Biochemist: How does a small helical binder grip a patch where greasy side chains lie among charged ones? The target is methenyltetrahydrofolate cyclohydrolase from Thermovenabulum gondwanense.

Target: MRPLPSHLSEDQIKYHIDPQKDVDCFSPINVAKITAGEETGFPPCTPQAVIEILNHYQIDLTGKKALILGRSMVVGRPLAMMMLKQNATVTICHTKTKNLFEETKKAEILVAAAGKAKIVKADMVGEGAVVIDVGINVDQNGKLCGDVDFEQVQHKAGMITPVPGGVGSVTSTVLVKHTIKALKQQKAIN

Starting binder: SAFARFLAFLGRLYRHFGNRQVLRLYRMVRRMYRRGDLAEQRRFMRDNRDNIAELRRIYRESQ

Backbone model:
């Protein structure tokens, strides 16, 4: 293994080749496009996967109370703008939200994106709500789990996505679609 | 397998277009291939049948 030149480090090399660090979807111009609802924007894959799931199951967002638990720049904030574009009444909640349970129980569509294993319990979910679990966590047994306690919540929700096998599977499809879009944009310029 | 052939196709697609999004897709599919979960791979191919056909069409039209 050859030593790297002093002006390059293994961390900098990893950064330059890490797709997450070099993803066009977080550029200032792309963020502005998503906020404005521009069709030429590339939404982050996870928020887009949530939209694709809702569309696939023909869940009309118009006038619906949609609650997003989590406010990250990667998921919560871009998703809120995207759901707003589809005429949802959007509420963003987080760990500092007062009366969190009252807010989550009102949701007709509840998106769990807090990044904390099984934080969403059955008493936080309104009867018949659509529950979308964005979380990817590792439980105490080393198994993948979401932010929603699926076992409890599945009996109360009208629809619920599992982890694994839910949002994550759709995220891969969104990347395929983004690739098609990028290639079509490239062909249009050339 | 069909999945392995798709991964090889993505390699050709990247060499032709040099597009960052193709490279991202290639790396994701390669990671999925390395996991070796055949059910996951079959599900991906099924769910993306039309999308994969579109990628192949784009490549054909660029030849």
């Amino acid at each position: 293994m050859r030593p790297l030149p002093s002006h390059l480090s293994e961390d900098q090399i990893k950064y330059h080749i890490d797709p997450q660090k070099d993803v066009d979807c977080f550029s200032p111009i792309n963020v502005a496009k998503i906020t404005a609802g521009e069709e030429t924007g590339f939404p982050p894959c996870t928020p887009q996967a949530v939209i694709e799931i809702l569309n696939h199951y023909q869940i009309d967002l118009t006038g619906k109370k949609a609650l997003i638990l989590g406010r990250s720049m990667v998921v919560g904030r871009p998703l809120a703008m995207m759901m707003l574009k589809q005429n949802a009444t959007v509420t963003i909640c987080h760990t500092k939200t007062k009366n969190l349970f009252e807010e989550t129980k009102k949701a007709e569509i509840l998106v769990a994106a807090a990044g904390k294993a099984k934080i969403v319990k059955a008493d936080m979910v309104g009867e018949g709500a659509v529950v979308i679990d964005v979380g990817i966590n590792v439980d105490q047994n080393g198994k993948l789990c979401g932010d929603v306690d699926f076992e409890q919540v599945q009996h109360k929700a009208g629809m619920i996505t599992p982890v694994p096998g839910g949002v994550g599977s759709v995220t891969s499809t969104v990347l395929v679609k983004h690739t098609i879009k990028a290639l079509k944009q490239q062909k249009a310029i050339n | 397998s069909a999945f392995a052939r798709f991964l090889a196709f993505l390699g050709r697609l990247y060499r032709h277009f040099g597009n960052r999004q193709v490279l991202r897709l290639y790396r994701m599919v390669r990671r999925m291939y390395r996991r070796g979960d055949l059910a996951e791979q079959r599900r991906f191919m099924r769910d993306n049948r039309d999308n994969i056909a579109e990628l192949r069409r784009i490549y054909r039209e660029s030849q």

Structural biologist: Mostly along one target helix. Binder helices 2 and 3 cover its Leu175, Val176, Thr179, Ile180 and Leu183, helped by the end of helix 1, while binder glutamates meet its Lys184 and Lys187. Every structure and outcome here reflects a model's prediction, not a laboratory measurement.

Biochemist: What about Asp50 to Glu, in binder helix 3?

Structural biologist: Predicted affinity is essentially unchanged. Neither acid makes lasting contact with the target, and the charge is the same. The starting design remains the baseline.

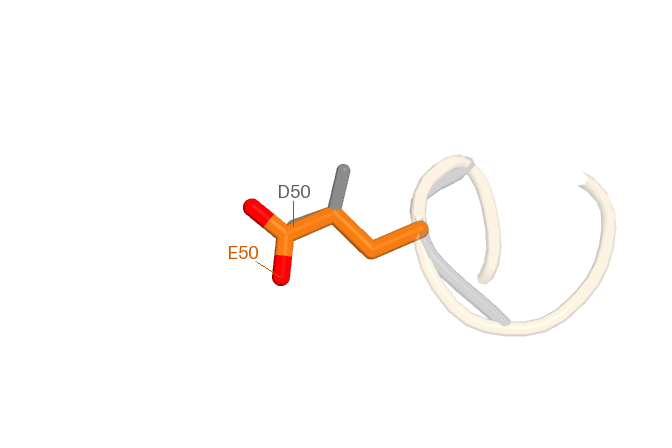
Asp50 to Glu, with no target residue near enough to draw; close-ups show old side chains in gray, new ones in orange and target residues in blue. Dashes in these pictures mark polar contacts in a single prediction; some don't hold up in repeat predictions, and the text doesn't count them.

Biochemist: And Leu25 to Phe, in helix 2?

Structural biologist: Again, no real change is predicted. The ring covers the target's Leu175, Val176 and Thr179 as leucine does, though the binder resettles. A larger nonpolar group seems tolerated, but the baseline keeps leucine.

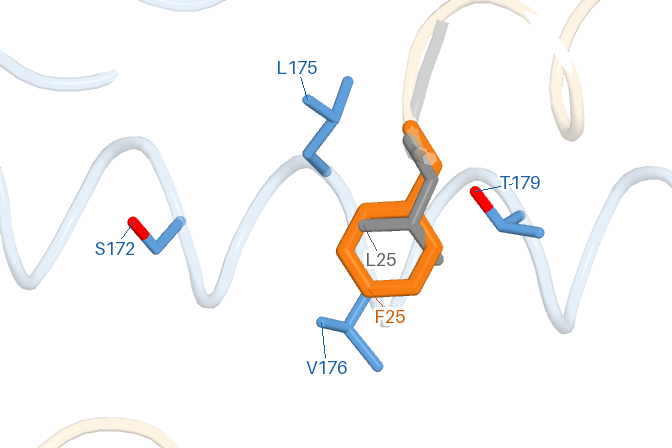
Leu25 to Phe beside target Leu175, Val176 and Thr179.

Biochemist: Glu54 to Leu with Leu55 to Val, in helix 3?

Structural biologist: Affinity is expected to stay about level, so the baseline stands. Both positions still touch target Ile180. Glu54's salt bridge to target Lys184 goes, but so does binder Arg57's closeness to that like-charged lysine, and the two may cancel.

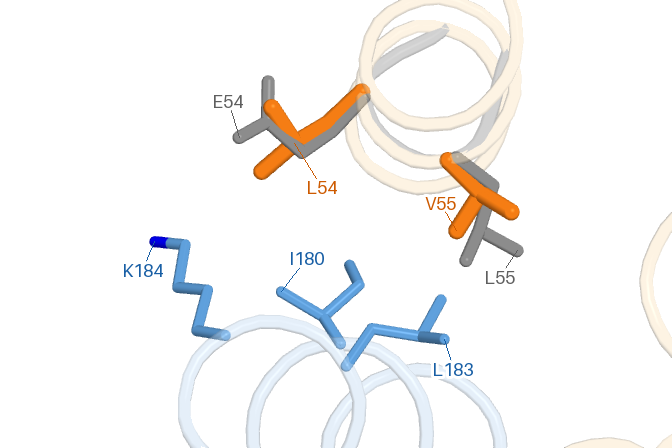
Glu54 to Leu and Leu55 to Val near target Ile180, Leu183 and Lys184.

Biochemist: Arg20 to Gln, at the start of helix 2?

Structural biologist: That is expected to enhance affinity, and it becomes the baseline. Arginine forms a salt bridge with target Asp24, whereas glutamine holds on to nothing. However, binder Arg24 now meets target Cys25, and binder Arg31 pairs with target Asp22. Perhaps releasing the bridge lets the helix settle better.

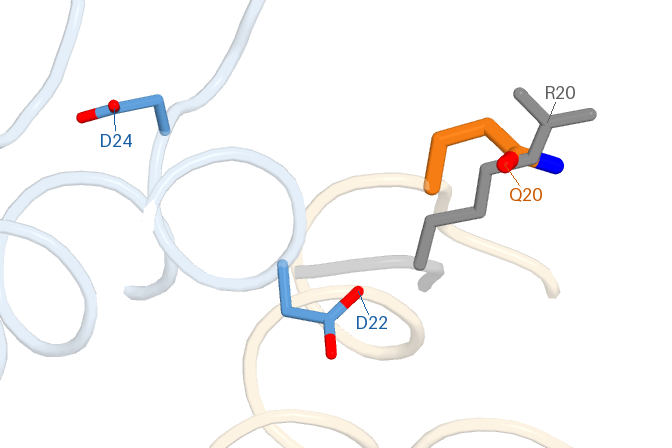
Arg20 to Gln near target Asp22 and Asp24.

Biochemist: Arg15 to Asp in helix 1, with Gln21 to Val in helix 2?

Structural biologist: This design is predicted to bind more tightly and takes over as the baseline. Gln21 lies against the target's Thr179 and Ala182, with a backbone hydrogen bond to Thr179. Valine loses that bond, keeps both neighbors and adds target His178, while binder Arg24 comes against target Leu175. A compact nonpolar group plausibly suits this spot. Position 15 stays off the target, but its charge reversal could contribute too.

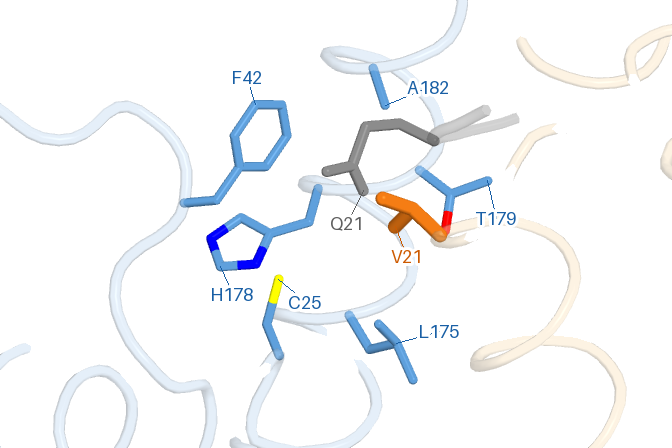
Gln21 to Val among target His178, Thr179 and Ala182.

Biochemist: Tyr26 to Phe and Arg30 to Gly, both in helix 2?

Structural biologist: Together they are expected to reduce affinity. Phenylalanine reaches target Leu8, which tyrosine does not, while Arg30's faint contact with it disappears. Glycine may loosen the helix, though the trial cannot separate the swaps.

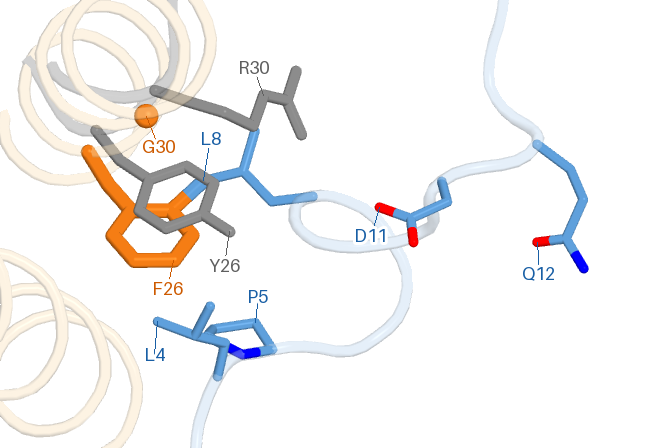
Tyr26 to Phe and Arg30 to Gly near target Leu4, Pro5 and Leu8.

Biochemist: How does Leu25 to His fare?

Structural biologist: It is predicted to bind far more weakly. Histidine still touches target Leu175 and Val176 and hydrogen-bonds to Thr179, but the binder moves and its Arg24 leaves Leu175. Since phenylalanine is tolerated in the earlier trial, the likely cost is burying polar atoms rather than fitting a ring.

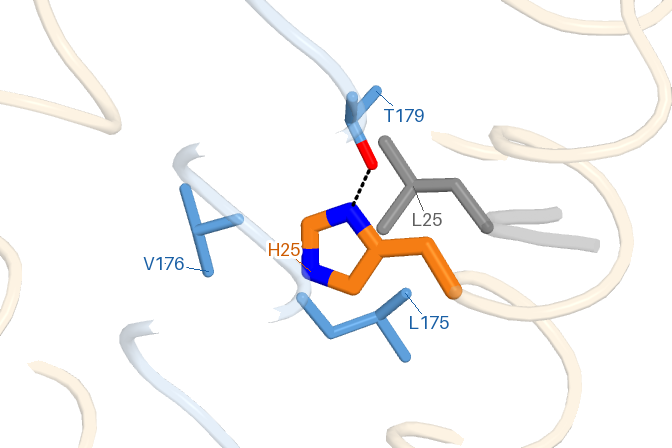
Leu25 to His beside target Leu175, Val176 and Thr179.

Biochemist: Arg27 to Tyr in helix 2, with Leu55 to Tyr?

Structural biologist: Expect a large reduction in affinity. Position 27 trades a salt bridge with target Asp22 for contact with Pro5. Leu55 touches just target Ile180, whereas tyrosine spreads across Val176, Thr179, Ile180 and Leu183 and hydrogen-bonds to Val176's backbone. Meanwhile binder Phe17, Val21 and Ile58 lose contacts. Crowding, the lost bridge or both could be responsible.

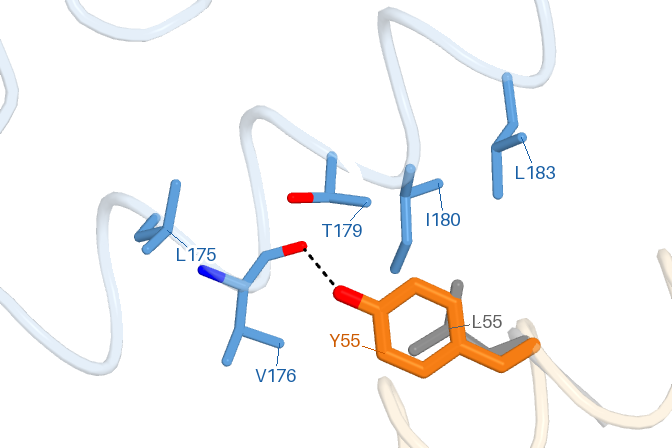
Leu55 to Tyr against target Val176, Thr179, Ile180 and Leu183.

Biochemist: Met28 to Asp in helix 2, with Phe44 to Gln in helix 3?

Structural biologist: Much weaker binding is predicted, and the binder cannot be placed reliably. In the baseline, Met28 covers the target's Val23, Ser172 and Leu175, and Phe44 covers Ser172 and Val176. Making both polar probably removes a hydrophobic anchor, though their shares are unknown.

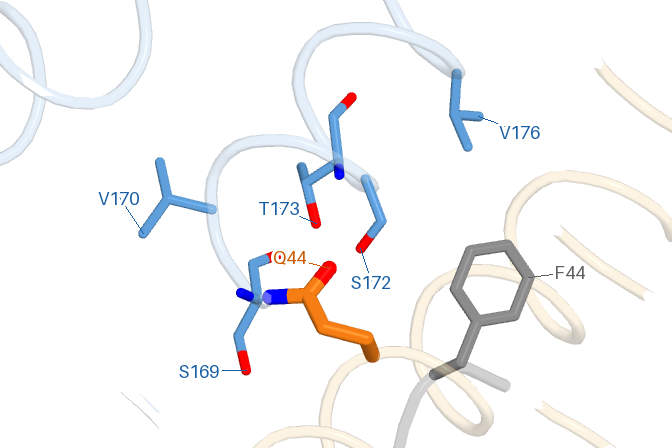
Phe44 to Gln, overlaid on the baseline pose near target Ser172, Thr173 and Val176.

Biochemist: Arg34 to Tyr, near the end of helix 2?

Structural biologist: The swap is expected to reduce affinity. Neither residue engages the target consistently, so the contacts offer no explanation.

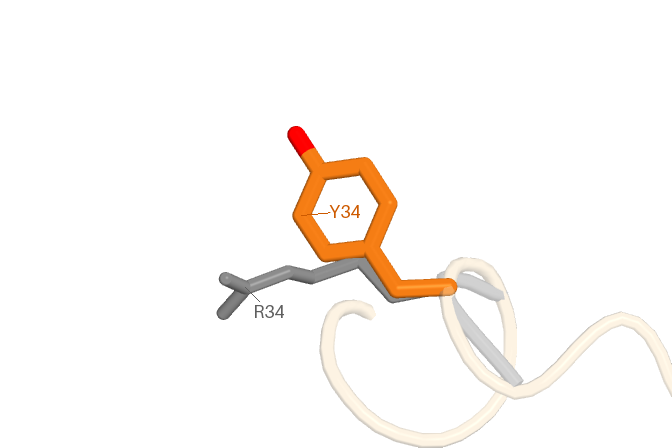
Arg34 to Tyr, with no target residue near enough to draw.

Biochemist: Leu7 to Ala in helix 1, with Leu25 to Tyr?

Structural biologist: Predicted binding is far weaker. Tyrosine keeps target Leu175 and Val176 but loses Thr179, and binder Phe44 and Asn48 leave Val176 as Leu55 reaches it. The hydroxyl may be hard to accommodate. Position 7 is away from the target, but shrinking it could disturb the binder's fold.

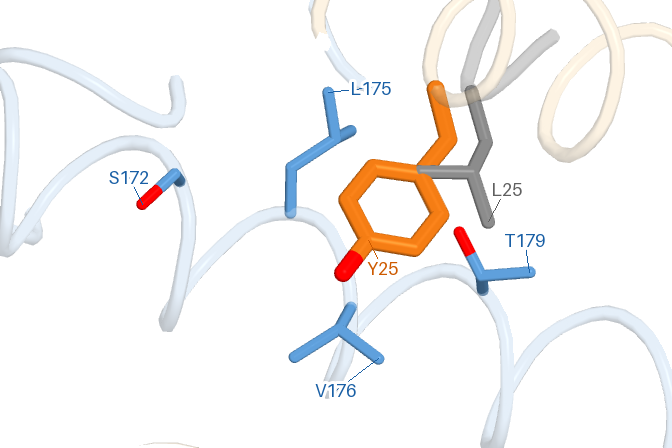
Leu25 to Tyr near target Leu175, Val176 and Thr179.

Biochemist: Ala2 to Glu in helix 1, with Tyr33 to Arg in helix 2?

Structural biologist: These should leave predicted affinity about where it is. Both positions stay clear of the target before and after, and the baseline is unchanged.

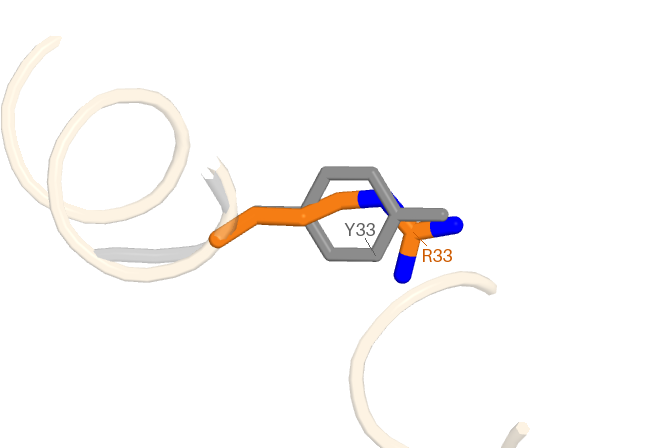
Tyr33 to Arg, with no target residue near enough to draw.

Biochemist: Arg24 to Glu in helix 2, with Asn51 to Asp in helix 3?

Structural biologist: The pair is predicted to bind more weakly. Arginine rests against target Leu175, which the shorter glutamate only grazes. Asp51 keeps asparagine's contacts with target Val176 and Ile180 and adds a salt bridge to Lys177, but the binder shifts and its Asn48 leaves Val176. The bridge apparently fails to repay the lost packing.

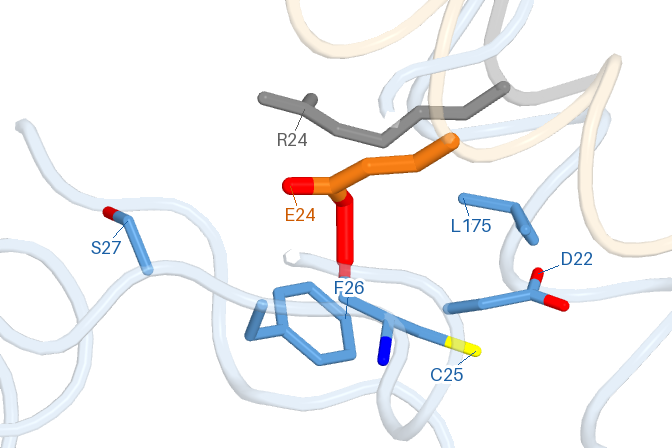
Arg24 to Glu near target Asp22, Cys25, Phe26 and Leu175.

Biochemist: Leu25 to Thr, combined with Arg34 to Tyr?

Structural biologist: Reduced affinity is expected. Threonine keeps target Leu175 and hydrogen-bonds to Thr179 but no longer reaches Val176, while Tyr34 just brushes target Leu4. Because Tyr34 alone is also predicted to weaken binding, threonine's own effect is unclear.

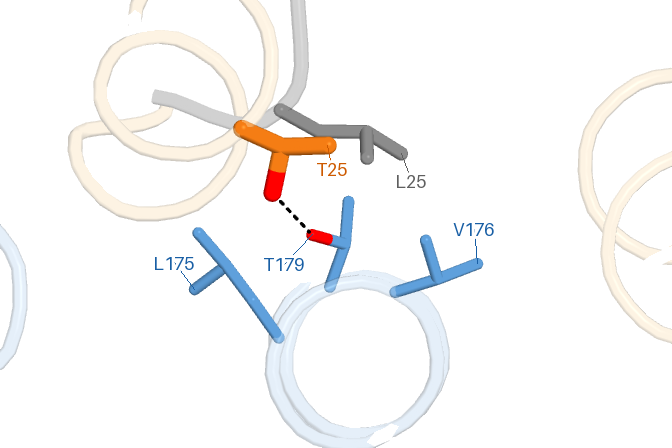
Leu25 to Thr beside target Leu175, Val176 and Thr179.

Biochemist: Val21 to Ser, with Phe44 to Thr?

Structural biologist: That is expected to reduce affinity sharply. Serine restores the backbone hydrogen bond to target Thr179 but gives up His178 and Ala182. Threonine loses target Val176 and scarcely reaches Ser172, and the binder changes position. Both swaps remove nonpolar surface, which is the likely cost.

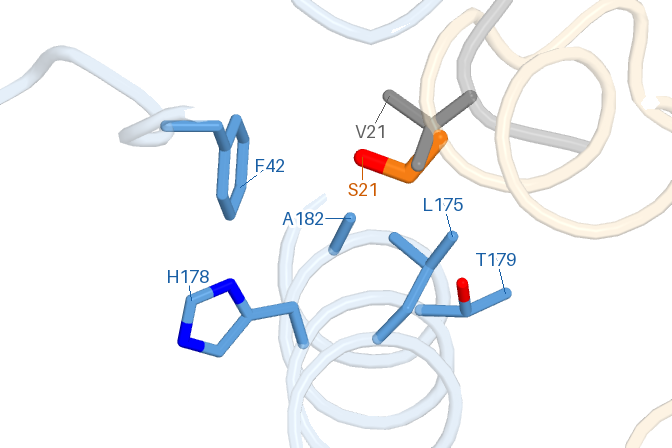
Val21 to Ser near target His178, Thr179 and Ala182.

Biochemist: Phe17 to Tyr in helix 1, with Glu54 to Tyr?

Structural biologist: This variant is predicted to bind much more weakly. Tyr17 keeps phenylalanine's contacts with target Leu183 and Gln186. Tyr54 touches target Ile180 and Lys184 without the salt bridge, and binder Ile58 leaves Lys184 as the binder shifts. The earlier Leu54 variant loses those too without a predicted penalty, so the contacts explain little; either tyrosine may fit poorly.

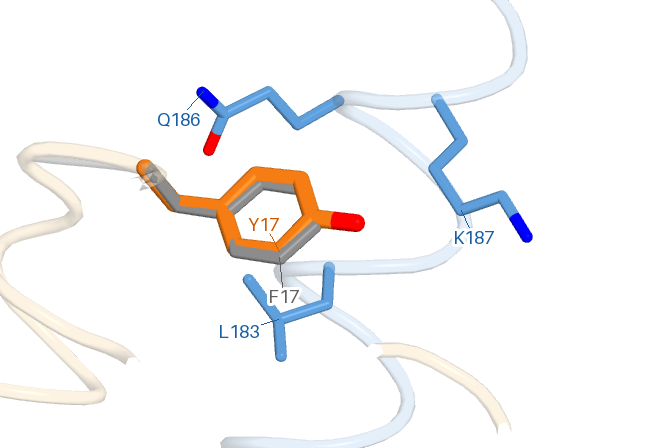
Phe17 to Tyr near target Leu183, Gln186 and Lys187.

Biochemist: Which design comes out best overall?

Structural biologist: The baseline carrying Arg15 to Asp, Arg20 to Gln and Gln21 to Val. It is predicted to bind far more tightly than the start, with a confidently modelled interface.

Final binder: SAFARFLAFLGRLYDHFGNQVVLRLYRMVRRMYRRGDLAEQRRFMRDNRDNIAELRRIYRESQ

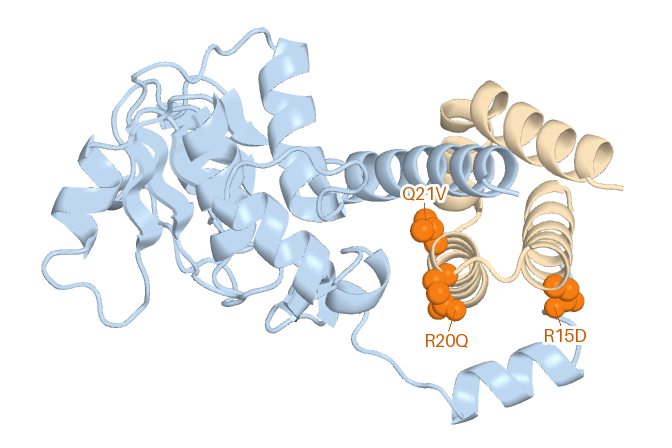
The final complex, with the target pale blue, the binder pale orange and the changed side chains as orange spheres.

Biochemist: So what does this target want from a binder?

Structural biologist: The predictions favor nonpolar cover along the target helix from Ser172 to Leu183. On the binder, that means valine at 21, leucine or phenylalanine at 25, and large hydrophobic groups such as Met28 and Phe44. Binder Leu13, Phe17, Val22 and Ile58 surround target Leu183, and a modest aliphatic residue at 55 suits Ile180. Evidence for 21, 28, 44 and 55 comes from paired swaps.

At the edges, the favored design has glutamine rather than arginine at 20. It keeps Arg24 against target Leu175, Arg27 paired with Asp22, Asn48 bonded to Thr173, and Glu54 and Glu61 facing the target's lysines, though the bridge from 54 looks dispensable.

The predictions argue against histidine at 25 and tyrosine at 34 and, less cleanly, against polar residues at 21, 28 or 44 and tyrosines crowded into the interface. A new hydrogen bond or salt bridge does not appear to make up for lost nonpolar packing here.